Client: A glutamine on a helix of my target, the CRM domain-containing protein from Pseudomonadota, sits surrounded by my nanobody's CDR2.

The target sequence is: MDTSFRQSLKAQAHHLKPVVLLGAKGLTEAVIAETNIALLAHELIKVKINGAEKEDRILMANELCQQLKAELVQLIGNTAIVYRKNEEQ

The starting nanobody is: QVQLQESGGGLVEAGGSLRLSCLGSGLISSLSIAGWFRQAPGKEREFVASILTSNGGTNYADSVKGRFTISRDNAKNTVYLQMSSLKPEDTAVYYCAGLLGRRATVWGQGTQVTVSS

Modelled complex:
Amino acid sequence: MDTSFRQSLKAQAHHLKPVVLLGAKGLTEAVIAETNIALLAHELIKVKINGAEKEDRILMANELCQQLKAELVQLIGNTAIVYRKNEEQ
Amino acid sequence: QVQLQESGGGLVEAGGSLRLSCLGSGLISSLSIAGWFRQAPGKEREFVASILTSNGGTNYADSVKGRFTISRDNAKNTVYLQMSSLKPEDTAVYYCAGLLGRRATVWGQGTQVTVSS
Repeated sequence: MDTSFRQSLKAQAHHLKPVVLLGAKGLTEAVIAETNIALLAHELIKVKINGAEKEDRILMANELCQQLKAELVQLIGNTAIVYRKNEEQ
Repeated sequence: QVQLQESGGGLVEAGGSLRLSCLGSGLISSLSIAGWFRQAPGKEREFVASILTSNGGTNYADSVKGRFTISRDNAKNTVYLQMSSLKPEDTAVYYCAGLLGRRATVWGQGTQVTVSS
């Protein structure tokens, strides 16, 4: 991902509210499926990751994104900014 | 239960290459994702690369894309980080890590990589 595009996505994401919550059960299949639906609808979303250490949150966010072939734009505190371009085919 | 141990760190000149290994004492396939973090003196630990157990999908920090390659060999129970075009900025302690049960991180003890000019 190009640096200027990443910065534009960060700016766009600033006003978004989280649409997916990753809770105490961790990165479940239900969370992955919910995130896929959200990305199909919005392309750019926030995922809130509760109750984990910083590095746990990084690995969870990376697993989520790699499963969904999505880009992890930024992880700030408990909030992951996730992007996947919708290829209409 | 999985324990991780890194090896392959050392001193290397800028522009050089180095391969880090992360050997598991239990099956590394029990980790849903494995990866590498690094920590330079006076800085926070940062993500370097990850590899997904289910499909082998990879991700890299922007600072290492095109220079580092993460891979795994299940027969050897090992995750690798191939580093090339090394820069002094890559100097750090490198840690192997992974998610067990998609909730808890397992860590290695770290291996020092020093890149001299």

Consultant: That is target Q66, numbering each chain sequentially rather than by an antibody scheme. Along the same helix, target L59 and M60 offer a hydrophobic patch between acidic D56 and E63. Every structure and binding outcome here is a computed prediction, with no assay behind it. Each step mutates the template, meaning the best nanobody so far.

Client: In CDR2, S50 and the backbone of G57 both hydrogen-bond to target Q66. Summarise what S50K with G57K does to binding.

Consultant: Predicted binding is greatly reduced, and no reliable complex emerges. Two long, charged side chains probably crowd Q66, though neither can be blamed separately.

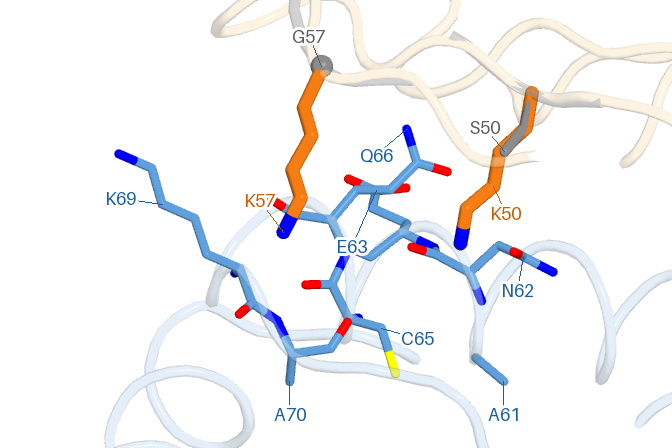
S50K and G57K laid onto the template's pose near target N62 and Q66, with old side chains gray, new ones orange and target residues blue. These views use one predicted model apiece and draw its polar contacts as dashes; only those that persist from model to model count as bonds in the text.

Client: I33 in CDR1 rests against target N62 and E63, while S50 bonds to target Q66 and T58 grazes it. Do I33Q, S50R and T58H together enhance affinity?

Consultant: No, predicted affinity is sharply diminished, and the nanobody's placement becomes uncertain. A long cation at position 50 is again a suspect, but losing the hydrophobic side chain at 33 could matter as much.

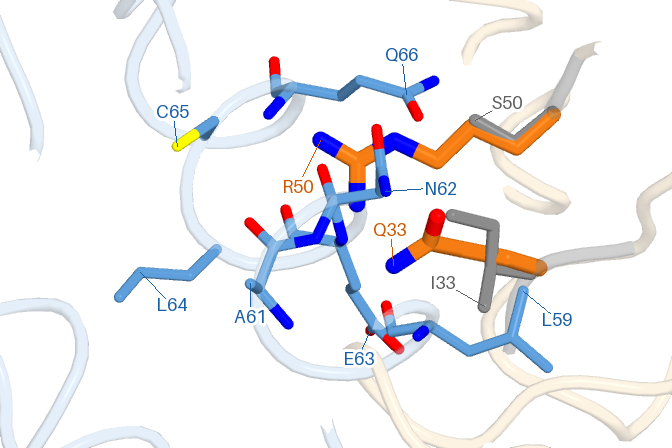
I33Q and S50R laid onto the template's pose near target N62, E63 and Q66.

Client: L99 in CDR3 lies against target L59 and M60. How would binding shift with L99V?

Consultant: It is predicted to weaken greatly, with no dependable binding arrangement. Valine is still hydrophobic, but it is shorter and branches nearer the backbone, so it probably cannot reach across the patch.

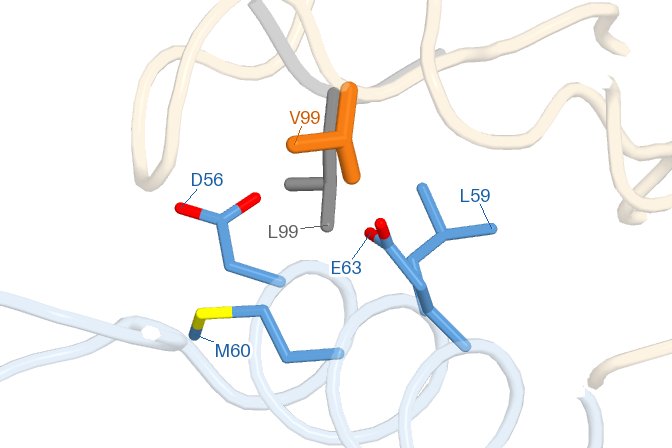
L99V beside target D56, L59, M60 and E63.

Client: I need a binder at least as good as the template. Does T58I, at the CDR2 position that only grazes target Q66, clear that bar?

Consultant: Yes, it matches it in the predictions, but is not carried forward. Isoleucine also just brushes Q66, so this side chain seems peripheral. Elsewhere, binder S54 gains a hydrogen bond to target Q67, while binder N59 loses its packing against Q66 and binder D62 its salt bridge to target R6.

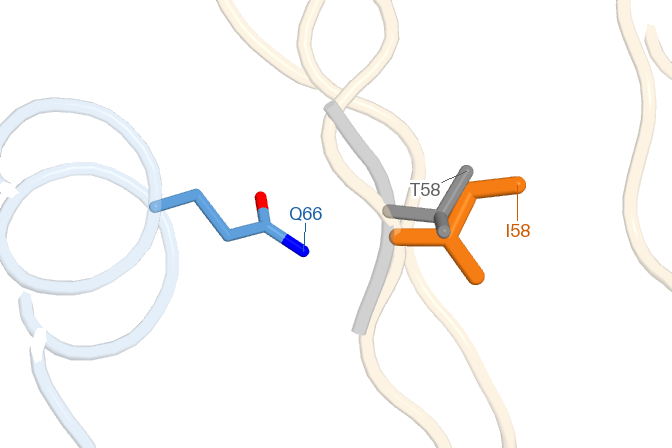
T58I beside target Q66.

Client: R102 in CDR3 pairs backbone to backbone with target L27 and forms salt bridges with target E29 and E63. Is R102H worth pursuing?

Consultant: Not for binding, which is predicted to be about unchanged, so the template stays. Histidine makes only a hydrogen bond to E63, and binder R103 and T105 lose some contacts too. The arginine's interactions may be worth less than they look, as is common for salt bridges near water.

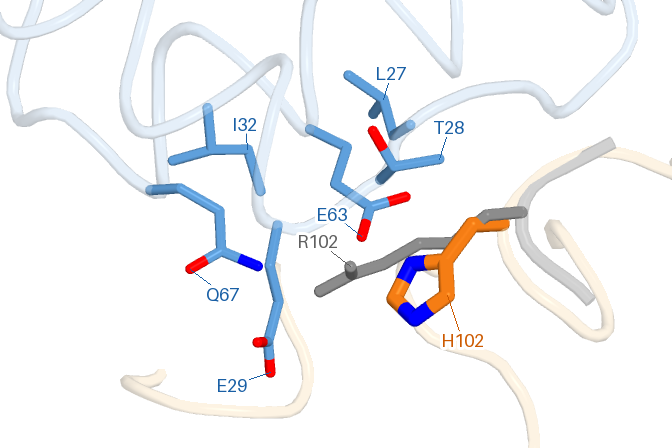
R102H near target L27, E29 and E63.

Client: G57 holds target Q66 through its backbone alone. Does G57S compromise recognition?

Consultant: No, predicted recognition improves greatly, and this becomes the template. Serine keeps the backbone hydrogen bond and adds packing against Q66. It is also less flexible than glycine, so it may steady CDR2 in a shape that suits the target.

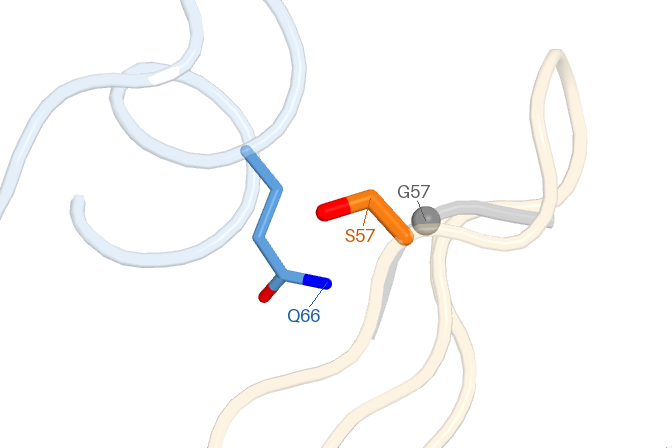
G57S beside target Q66.

Client: R102 reaches target L27, E29 and E63, and its neighbour R103 leans on target K25. What is the consequence of R102E with R103L?

Consultant: Much reduced binding is predicted, in a different orientation. E102 now forms a salt bridge with target K54 and touches target I58, while the L103 backbone bonds to target N62. Removing two positive charges and adding a negative one plausibly makes CDR3 a poor match for its acidic surroundings.

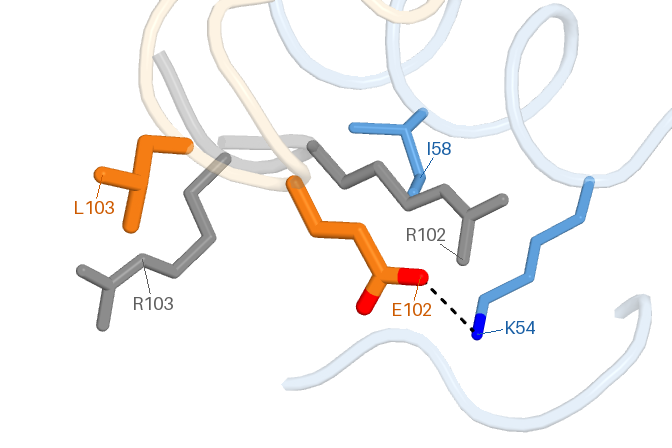
R102E and R103L near target K54 and I58, with the template laid onto the new pose.

Client: A34 in CDR1 has no lasting target contact, and T105 in CDR3 hydrogen-bonds to target D56. Does A34V with T105S show enhanced affinity?

Consultant: Yes, computed affinity is enhanced, and both mutations join the template. S105 keeps the D56 bond, V34 stays off the target, and binder S57 loses its packing against target Q66. These contacts do not explain the gain. Valine might improve the nanobody's internal packing, but neither mutation appears alone.

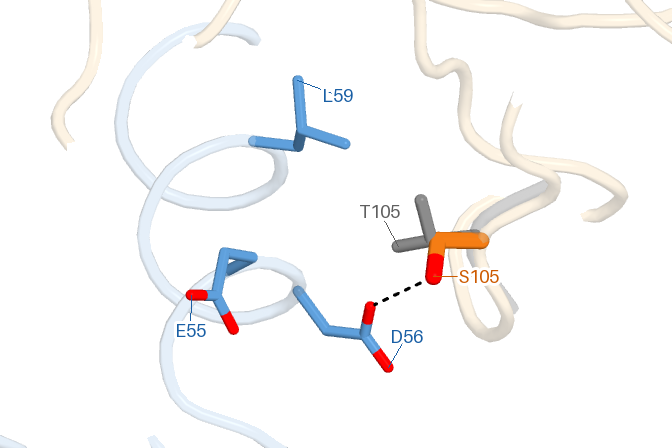
T105S beside target E55, D56 and L59.

Client: In this template, R102 contacts target L27 and pairs with the charge of target E63. How would binding shift with R102G?

Consultant: It would probably not shift, by the predictions, and arginine stays. Glycine retains only the backbone hydrogen bond with L27, which suggests that the side chain contributes little overall.

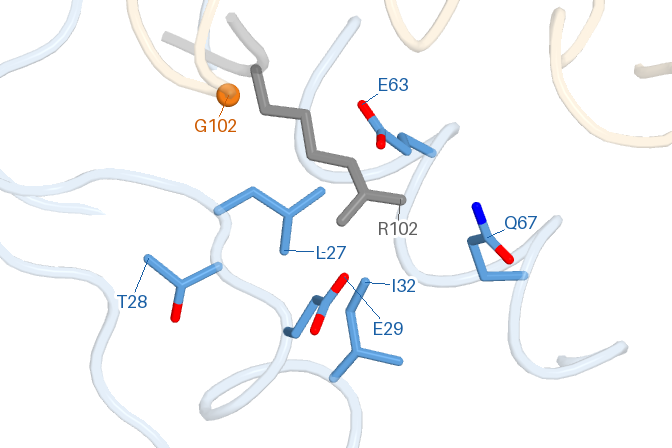
R102G near target L27, E29 and E63.

Client: The S57 backbone bonds to target Q66, and L99 covers target L59 and M60. Is S57A with L99D at least as good as the template?

Consultant: No, it is predicted to fall far short, with no trustworthy docking. Placing a carboxylate on a hydrophobic patch flanked by acids is the likelier problem, although losing the serine hydroxyl may contribute.

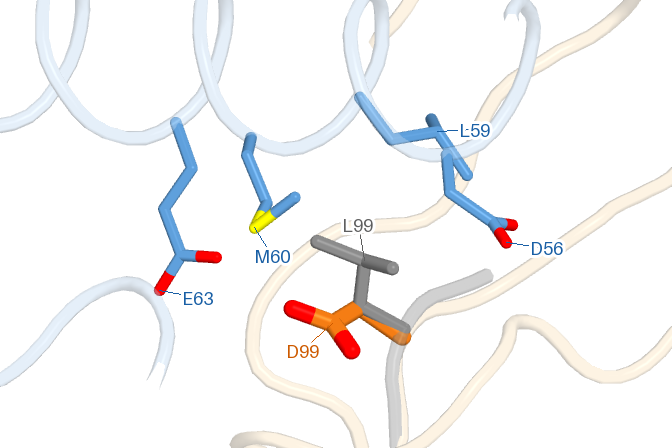
L99D beside target D56, L59, M60 and E63.

Client: I33 touches target L59, N62 and E63. N55 in CDR2 has no consistent contact, and A104 in CDR3 skims target D56. Is the combination of I33L, N55D and A104H worth pursuing?

Consultant: Yes, it is predicted to bind better, and all three enter the template. L33 keeps N62 and E63, D55 stays clear of the target, and H104 still only skims D56. Binder A97, L99 and D62 gain contacts with target L59, E63 and M1 respectively, while binder F37, F47 and N59 lose some. A small resettling of the interface may be responsible, but no single mutation earns the credit.

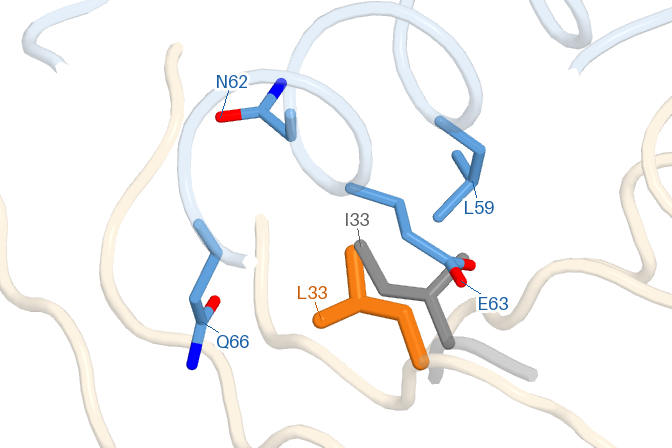
I33L beside target L59, N62 and E63.

Client: L99 now spans target L59, M60 and E63. Does L99W compromise recognition?

Consultant: Yes, modelled recognition is badly compromised. Tryptophan still covers L59 and M60 but trades E63 for target D56, and binder R102 loses its backbone pairing with target L27 and its contact with target T28. The large ring probably disturbs how CDR3 sits.

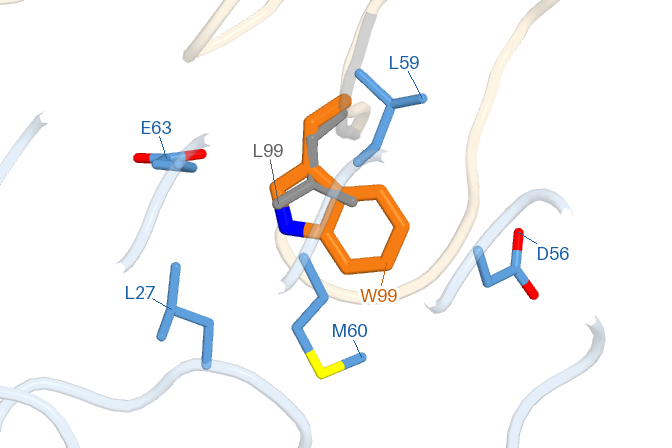
L99W among target L27, D56, L59, M60 and E63.

Client: L33 meets target N62 and E63, D55 is off the interface, and H104 is at the edge of target D56. Summarise the effect of L33I, D55N and H104P together.

Consultant: Expected binding is greatly reduced. I33 regains target L59, N55 brushes target Q66, and P104 remains marginal to D56. The recent contacts of binder D62, A97 and L99 vanish, while the framework gains contacts with target E55 and I58. Two mutations merely restore earlier residues, so proline, which restricts the backbone and removes its amide hydrogen, may account for the size of the drop.

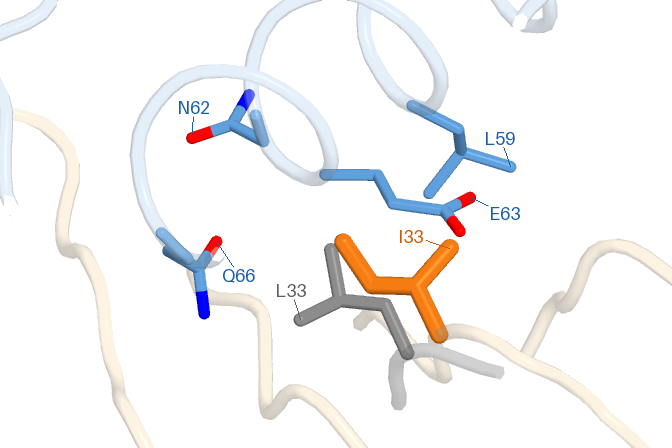
L33I beside target L59, N62 and E63.

Client: With L33 against target N62 and E63, T58 near target Q66 and L99 on the hydrophobic patch, do L33V, T58I and L99Y enhance affinity?

Consultant: No, predicted affinity is much diminished. V33 keeps only E63, and binder I58 remains peripheral. Y99 covers the patch and hydrogen-bonds to the backbone of target L27, while binder R102 loses contacts there and R103 moves toward target N50, G51 and A52. T58I was neutral alone, so I suspect the bulky ring rearranging CDR3, the shorter valine, or both.

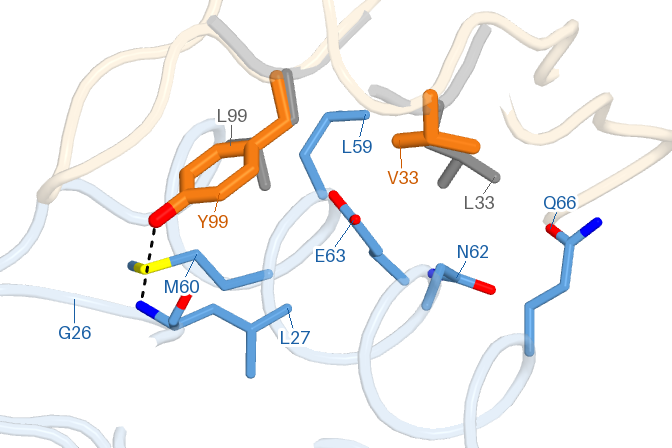
L99Y and L33V near target L27, L59, M60, N62 and E63.

Client: R102 engages target L27, T28 and E29. R103 bonds to the backbone of target A24 and touches target G26 and M60, while S105 hydrogen-bonds to target D56. Does a variant with R102A, R103S and S105E at least match the template?

Consultant: No, it falls far short in the predictions, and no convincing complex forms. Position 102 has tolerated even glycine, so the likelier causes are losing the R103 contacts and putting glutamate beside acidic D56.

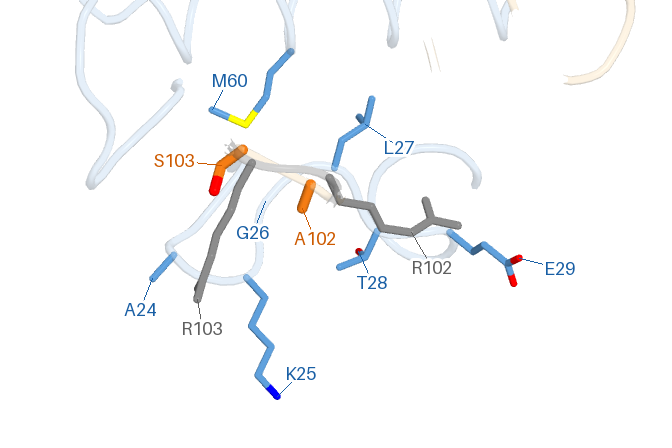
R102A and R103S laid onto the template's pose near target A24, G26, L27, E29 and M60.

Client: Is R102V alone worth pursuing, given the arginine's bonds to target L27 and salt bridge to target E29?

Consultant: Not for binding, which is computed to be about the same, so the template stands. Valine loses the salt bridge, keeps the backbone pairing and nestles against target G26 and L27. A positive charge here again seems dispensable.

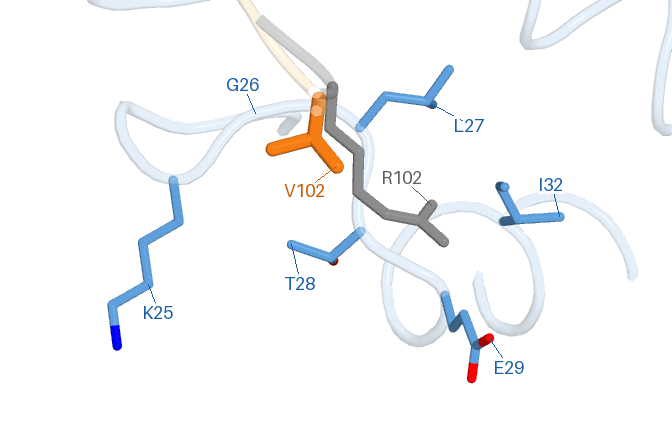
R102V near target G26, L27 and E29.

Client: G98 in CDR3 makes only glancing contact with target L59. Does G98L compromise recognition?

Consultant: Yes, predicted recognition suffers severely, and the nanobody finds no well-defined position. There may be no room for leucine, or the loop may need a backbone shape that glycine adopts more easily.

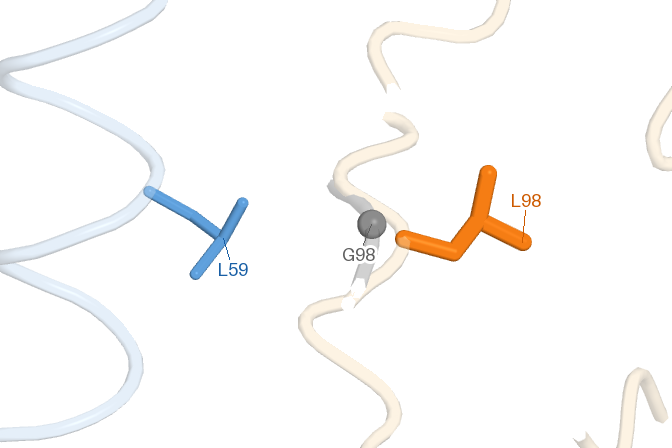
G98L laid onto the template's pose beside target L59.

Client: Which design comes out best overall?

Consultant: The one carrying I33L, A34V, N55D, G57S, A104H and T105S. It is predicted to bind far better than the starting nanobody, with a confidently modelled interface.

Its sequence is: QVQLQESGGGLVEAGGSLRLSCLGSGLISSLSLVGWFRQAPGKEREFVASILTSDGSTNYADSVKGRFTISRDNAKNTVYLQMSSLKPEDTAVYYCAGLLGRRHSVWGQGTQVTVSS

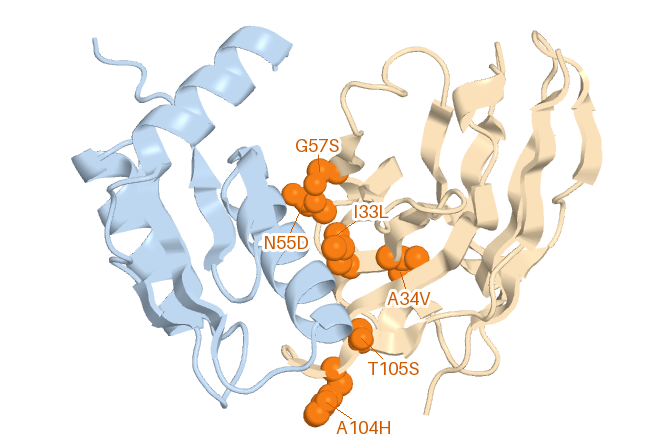
The whole final complex, with the target pale blue, the binder pale orange and side chains that differ from the start as orange spheres.

Client: So what does this target want from a binder?

Consultant: The predictions favor a closely fitted hydrophobic side chain over target L59 and M60. Leucine at binder position 99 beats both smaller valine and larger tryptophan, with glycine preferred at 98, and binder F37, A97 and W107 also lie against L59.

Around target Q66, they favor small polar residues, with serine at binder positions 50 and 57, the latter being the clearest single gain. Binder L33 and L52 pack along that helix, and S32 and S105 offer hydrogen bonds to target E63 and D56. Binder position 102 meets the loop at target L27 and accepts arginine, histidine, glycine or valine. R103 seems worth keeping, though it never changes alone.

The predictions disfavor aromatic rings at binder position 99 and bulk at 98. On the weaker evidence of combined mutations, they also argue against long cations beside target Q66, proline at binder position 104, and acidic residues in CDR3 facing this already acidic surface.